The target is an acetyltransferase from Pirellulaceae, and the sequence used may represent only one domain of the protein.

Target sequence: MMARQHCHMVNTTEPRAAKLRCSILKELFGSGGDSVWLEPPFRCDNGTNIYLGEKVYFNFDCVILDVCEVRIGNKVFIAPGVHIYAATHPLDAN

Starting binder, an 89-residue miniprotein: GRRSRRVEFPLRGRRYRVEVSIDYDPRRDIATVDFALYDLDSGRRVLASGRLEVPDFRENIESVKYIHSSNPEVRRRYRRLVEEILAEQ

This is the structural model for those sequences.
């Protein structure tokens, strides 16, 4: 299933539907989706190139363009509006 | 207290800057990390930026070393800056 479909599902859940978002997120990330908590909206290219440690938390408005590998460690609380644009950087053209 | 490092470097004919700032509270064992990556030749385009909070920092110190970029040279530069800050502890 494409990351656009997963992100759309997450981003259209009701504000209180945290359990539903968690179930969708289990399939989105390359790792760590079993323990992640995320406040929508969230956007990414693939999801499967994003490798999370345990108990990572995303606040709203985060964007990770994971054309290449992105790693986030354990217990990281990610503030609103974090952006990582790997795909638009000349170094990451592969 | 808050400690900051930055480095500018050439790579493939373009100039980049990595910035990191870490504010560690030893009483709570929580680190707050601010990071940014810029492409200086593209009108200072922001390629990554954000703020992280890592509780139980002593047990999760590796978590502040990785979140920044998919590019190996950028990751190495970022990790080195973080390690320099942490060595001052």

The site is a run of short strands and loops between target Cys68 and Asn94. The binder's fourth strand lies along it, making backbone hydrogen bonds to target Phe77, Ala79, His83 and Tyr85, while the following helix and loop meet target Arg71 to Lys75. All structures and outcomes described here are computed predictions, with no experimental measurement behind them. Every change is made in the binder, and each mutant is built from and compared with the parent, the best design up to that point.

## Mutant 1: S49L/P55M

In the fourth strand, binder Ser49 pairs with the backbone of target His83, and Pro55 rests against target Lys75 and Phe77. Compared with the parent, S49L/P55M is predicted to bind better, and it becomes the new parent.

Leu49 keeps the pairing and adds packing against His83. Met55 stays on Phe77 and forms a backbone hydrogen bond with Lys75, plausibly because methionine has the amide hydrogen that proline lacks. Elsewhere, binder Phe35 reaches target Ile84, while binder Leu47 leaves target His89. Either change could account for the gain.

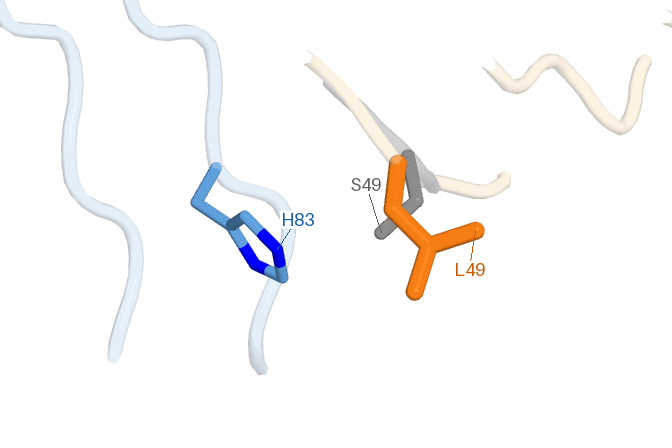
S49L beside target His83, with the old side chain in gray, the new one in orange and the target in blue. The close-ups each come from a single predicted structure, whose polar contacts are dashed; the discussion ignores those that don't recur across predictions.

## Mutant 2: L11F/R51F

Binder Leu11, in the first strand, only grazes target Leu91, whereas Arg51 both pairs with and packs against target Ala79. The predicted effect of L11F/R51F on binding is strongly negative.

The mutant cannot be placed reliably on the target. A rigid ring may fit beside Ala79 less well than arginine's flexible chain, but Phe11 could also be responsible.

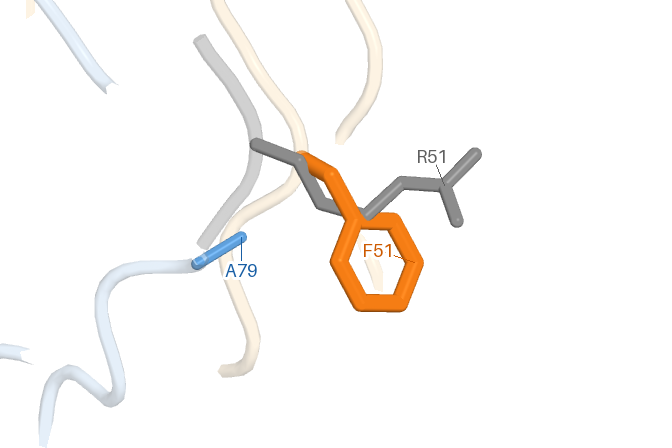
R51F beside target Ala79.

## Mutant 3: E53L/I67V

Binder Glu53 meets target Phe77 through its backbone, and the loop residue Ile67 now has only marginal contact with target Arg71. Bearing E53L/I67V, the binder is expected to bind with about the same strength, so the parent is kept.

Both contacts stay as they were. Leucine can supply the same backbone bond as glutamate, which may explain why the lost charge matters little.

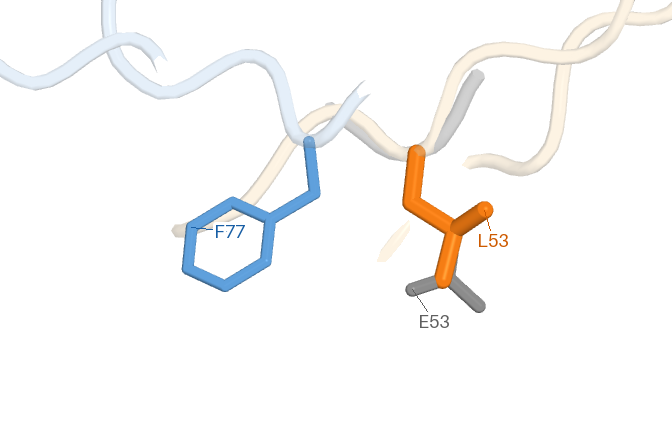
E53L beside target Phe77.

## Mutant 4: R51S/H68L

Binder Arg51 lies against target Ala79, and binder His68, in the loop after the helix, leans on target Ile84. In the prediction, R51S/H68L looks like a large step backward.

No dependable binding mode emerges. Serine may be too short to replace the packing of arginine, and leucine may imitate the flat histidine ring poorly, but the two effects cannot be separated.

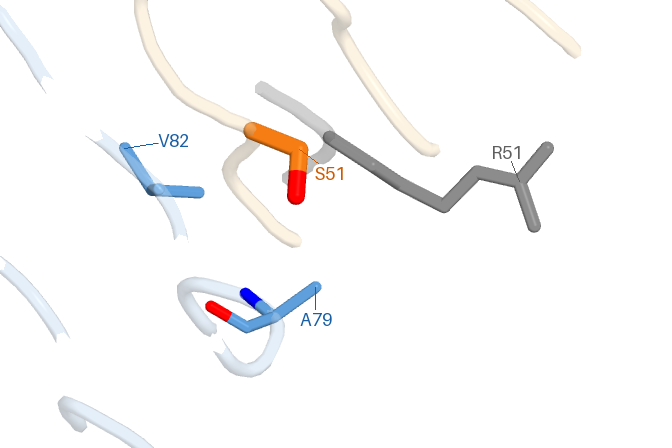
R51S near target Ala79 and Val82, with the mutant overlaid on the earlier design's pose.

## Mutant 5: L49F/N60D

Binder Leu49 pairs with and packs against target His83, while Asn60, in the helix, touches target Lys75. Set against the parent, L49F/N60D is predicted to bind far worse.

The position of the binder becomes uncertain. An aspartate near a lysine might seem attractive, but any such benefit fails to rescue this pair. Phenylalanine may be too bulky for position 49.

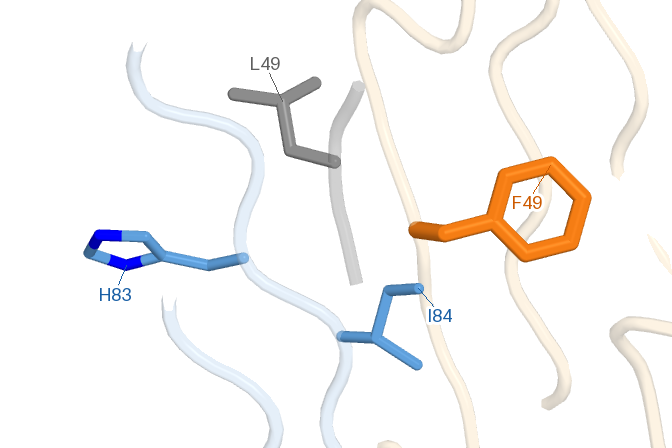
L49F beside target His83 and Ile84.

## Mutant 6: L49I/D56N

Binder Leu49 sits against target His83, and the loop residue Asp56 forms a salt bridge with target Lys75. The computed effect of L49I/D56N on binding is strongly negative.

Again the complex has no trustworthy arrangement. Neutral asparagine cannot form the salt bridge, and isoleucine branches closer to the backbone than leucine, so either seemingly conservative change could be costly.

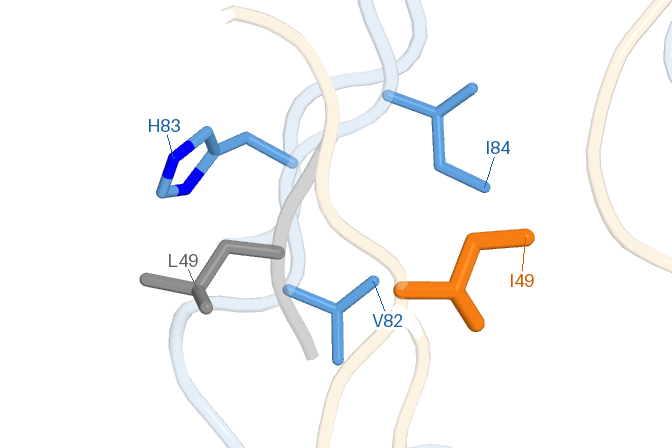
L49I near target Val82, His83 and Ile84, with the mutant overlaid on the earlier design's pose.

## Mutant 7: L11A/A48F

Binder Leu11 skims target Leu91, and Ala48, in the fourth strand, fits against target Ile84. With L11A/A48F, the binder is predicted to bind far less strongly.

Ala11 remains peripheral, and Phe48 contacts both His83 and Ile84. However, binder Leu47 loses its backbone bond to target Tyr85, binder Phe35 leaves Ile84, and binder Arg14 leaves target Pro90. The large ring may wedge the strands apart, although a cost from Ala11 is not excluded.

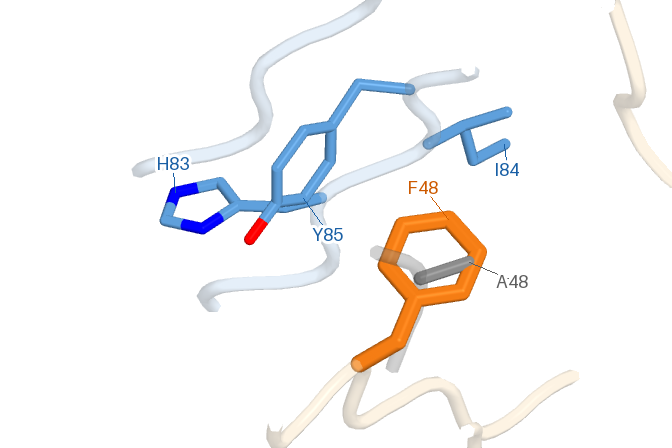
A48F beside target His83, Ile84 and Tyr85.

## Mutant 8: V46L/Y66I

Binder Val46, in the fourth strand, lightly touches target His83 and Tyr85, as the loop residue Tyr66 does target Arg71 and Ile72. As modelled, V46L/Y66I looks like an improvement, and it becomes the parent.

Both new side chains remain at the fringe, with Leu46 near Tyr85 and Ile66 near Arg71 and Ile72. Binder Ser70 gains a hydrogen bond to the backbone of target Ala87. The loop may settle better with a smaller residue at 66, but the direct contacts do not explain the gain.

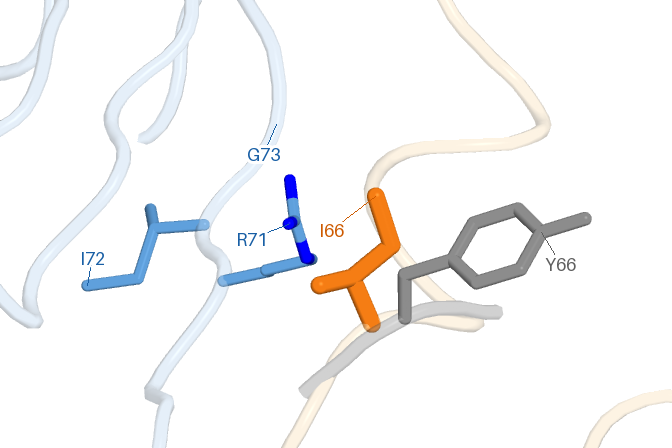
Y66I beside target Arg71, Ile72 and Gly73.

## Mutant 9: I66W/I67V

Binder Ile66 and Ile67 both brush target Arg71, and Ile66 also approaches target Ile72. Relative to the parent, I66W/I67V is predicted to bind far worse.

Trp66 packs against Arg71 while Val67 stays marginal, but the backbone bonds from binder Leu47 to target Tyr85 and from binder Leu49 to target His83 disappear. Since I67V was tolerated in mutant 3, the bulky tryptophan is the likelier cause.

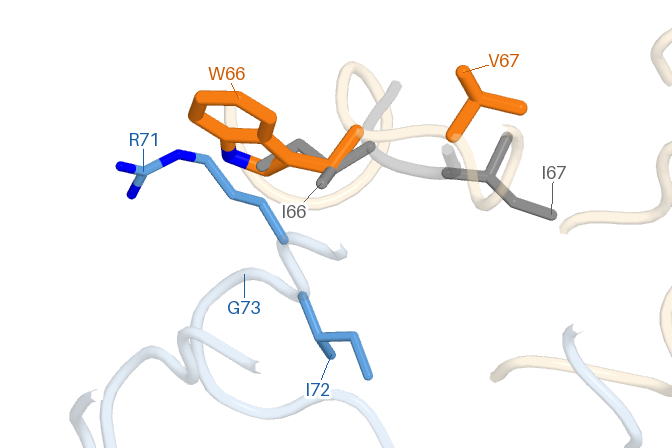
I66W and I67V beside target Arg71, Ile72 and Gly73.

## Mutant 10: L46V/E53L

Binder Leu46 makes slight contact with target Tyr85, and Glu53 pairs with target Phe77. The predicted effect of L46V/E53L on binding is roughly neutral, and the parent stands.

Neither contact is altered. Returning to valine at no evident cost suggests that Leu46 contributed little to mutant 8.

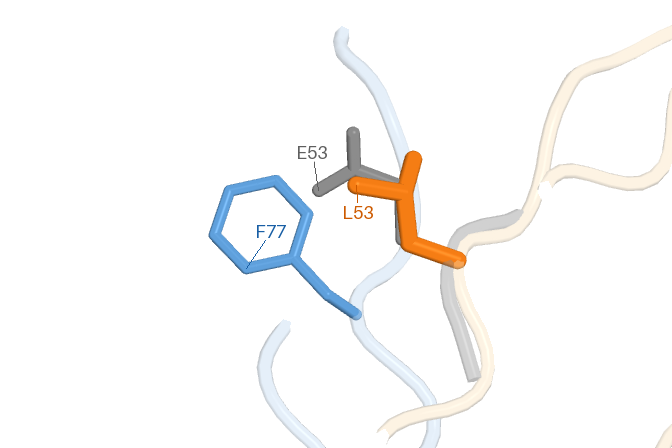
E53L next to target Phe77.

## Mutant 11: E53D/S70N

Binder Glu53 pairs with target Phe77. In the loop, binder Ser70 touches target Cys68 and hydrogen-bonds to target Asp92 and the Ala87 backbone. Carrying E53D/S70N, the binder is expected to bind much less strongly.

Asp53 keeps its pairing, and Asn70 retains Cys68 and Asp92 but trades Ala87 for the Ala86 backbone. Binder Leu11 and Leu49 gain packing on target Leu91 and Ile84, respectively, yet the backbone bonds to target His83 and Tyr85 are lost. The longer asparagine may displace this end of the interface, or aspartate, a poor strand former, may weaken the strand.

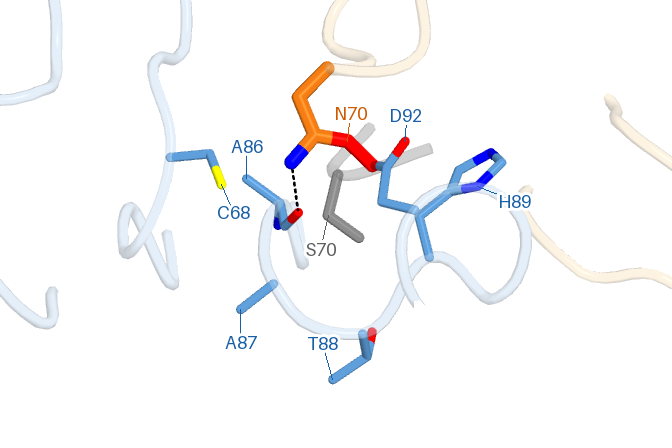
S70N among target Cys68, Ala86, Ala87, Thr88, His89 and Asp92.

## Mutant 12: E53L/I66W

Binder Glu53 is backbone-bonded to target Phe77, and Ile66 lies loosely by target Arg71 and Ile72. By prediction, E53L/I66W is a major step backward.

Leu53 keeps its bond and Trp66 again rests on Arg71, while the pairing with target His83 and Tyr85 breaks as in mutant 9. E53L has appeared in two neutral mutants, so this repeat points to tryptophan.

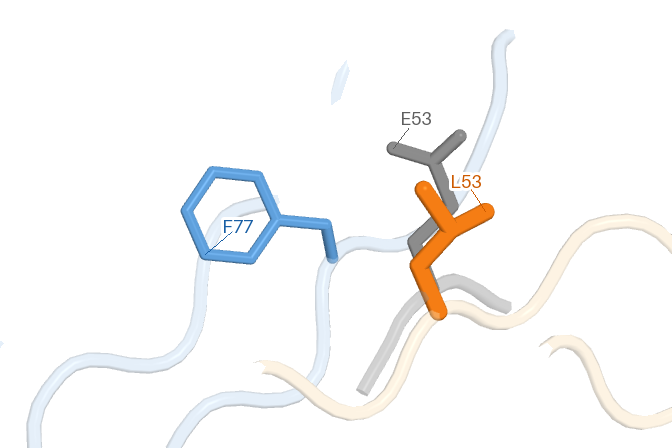
E53L alongside target Phe77.

## Mutant 13: R51V/L52Y

Binder Arg51 pairs with and covers target Ala79, and its neighbor Leu52 nestles against target Val76 and Ile78. Against the parent, the modelled binding of R51V/L52Y is far worse.

Val51 keeps the backbone bond but loses the packing, and Tyr52 contacts the same residues as leucine did. Binder Leu49 gains contact with target Ile84, but the His83 and Tyr85 pairing is lost. Tyrosine may crowd an aliphatic patch, or valine may leave Ala79 uncovered.

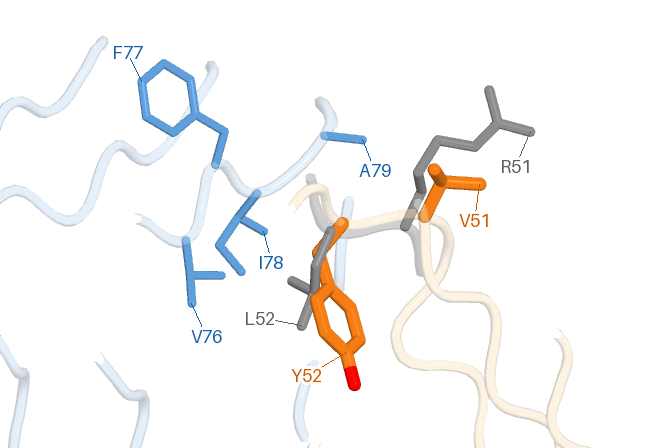
R51V and L52Y beside target Val76, Phe77, Ile78 and Ala79.

## Mutant 14: L49Q/S70T

Binder Leu49 pairs with target His83, and binder Ser70 contacts target Cys68, Ala87 and Asp92. The computed effect of L49Q/S70T on binding is negative.

Gln49 preserves the pairing, whereas Thr70 keeps only the Cys68 contact and loses both hydrogen bonds. Its extra methyl group may turn the hydroxyl away, though the more polar residue at 49 could also contribute.

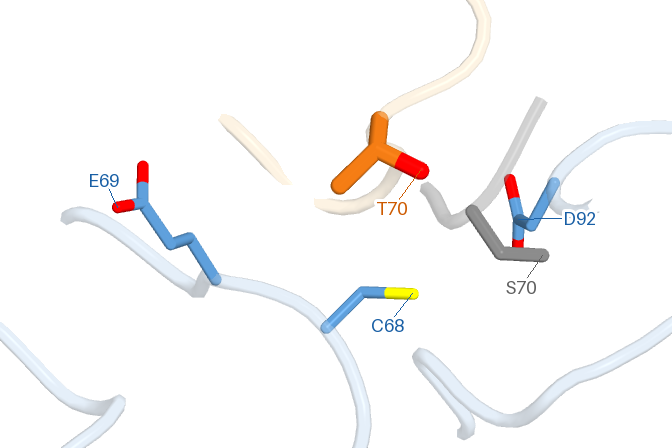
S70T near target Cys68, Glu69 and Asp92, with the old binder overlaid on the new pose.

## Mutant 15: E53K/N60I

Binder Glu53 pairs with target Phe77, and Asn60 rests against target Lys75. With E53K/N60I, the binder is predicted to bind far more weakly.

No reliable complex is obtained. Lys53 adds positive charge to the stretch facing Lys75, and Ile60 removes a polar neighbor of that lysine, so either could be unfavorable.

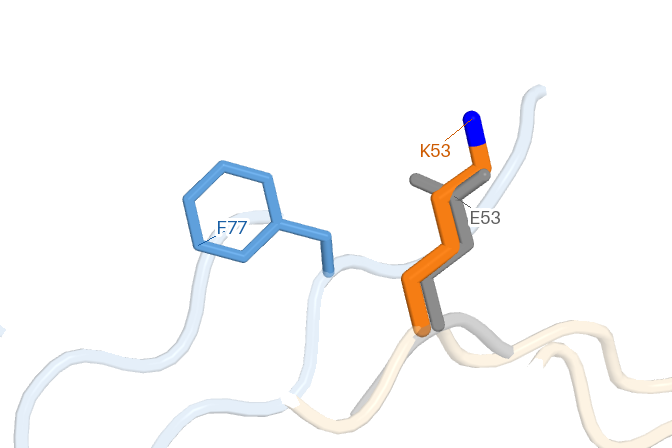
E53K near target Phe77, with the mutant overlaid on the earlier design's pose.

## Mutant 16: L46V/I67V

Binder Leu46 and Ile67 make only glancing contact with target Tyr85 and Arg71, respectively. In the prediction, L46V/I67V looks like an improvement, and it becomes the parent.

Val46 stays peripheral, but Val67 now packs against Arg71 and pairs with its backbone, while binder Ser70 gives up its bond to target Asp92. The smaller valine may let the loop approach more closely. This seems to depend on context, since it gained no such contacts beside binder Tyr66 or Trp66.

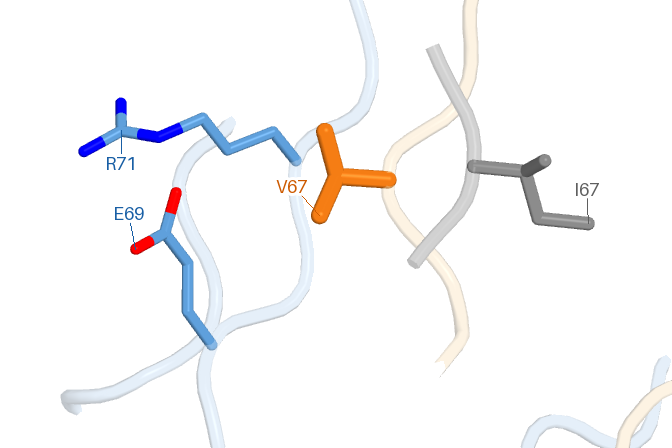
I67V beside target Glu69 and Arg71.

## Mutant 17: F35L/L49F

Binder Phe35, in the third strand, reaches target Ile84, and Leu49 pairs with target His83. Compared with the parent, F35L/L49F is predicted to bind far worse and is not kept.

The binder shifts, and neither new residue holds a stable contact. Binder Leu47, Ala48 and Asn60 lose their contacts with target Tyr85, Ile84 and Lys75. Instead, binder Leu11 and Tyr16 touch target Leu91, and binder Asp39 hydrogen-bonds to target His89. Together with mutant 5, this suggests that phenylalanine fits poorly at 49, although the loss of Phe35 may matter too.

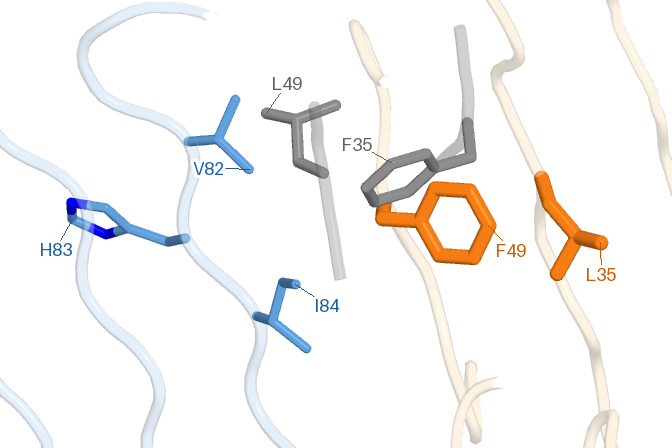
F35L and L49F near target Val82, His83 and Ile84.

## The resulting design and its interface

The best design is mutant 16, which differs from the start by S49L/P55M/Y66I/I67V. It is predicted to bind far better than the starting binder, with a confidently modelled interface.

Final sequence: GRRSRRVEFPLRGRRYRVEVSIDYDPRRDIATVDFALYDLDSGRRVLALGRLEVMDFRENIESVKIVHSSNPEVRRRYRRLVEEILAEQ

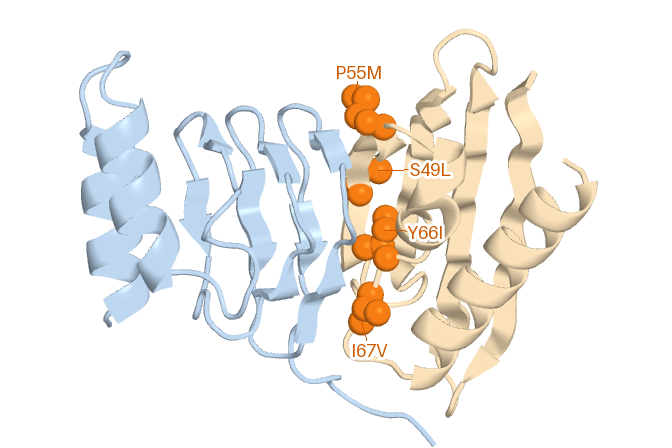
The final complex, with the target in pale blue, the binder in pale orange and the side chains that differ from the start as orange spheres.

The predictions favor a binder strand that pairs along the target, with binder positions 47, 49, 51, 53 and 55 bonded to the backbones of target Tyr85, His83, Ala79, Phe77 and Lys75. Because all changes came in pairs, the side-chain preferences are inferences. They point to leucine at 49, a long flexible arginine at 51, and methionine rather than proline at 55, while 53 accepts glutamate or leucine. Small Ala48, aromatic Phe35 and His68 of the binder surround target Ile84, and binder Leu52 covers target Val76 and Ile78.

Beyond the strand, the favored designs keep acidic Asp56 and polar Asn60 beside target Lys75, and small Ser63 by target Gly73 and Asn74. They place compact aliphatic residues at 66 and 67 near target Arg71, and serine at 70 to reach the target Ala87 backbone.

The predictions disfavor tryptophan at 66 most clearly, and probably aromatic rings at 48, 49, 51 and 52, aspartate or lysine at 53, and larger residues at 70. Above all, they argue against gaining side-chain contact at the expense of the backbone pairing with target His83 and Tyr85.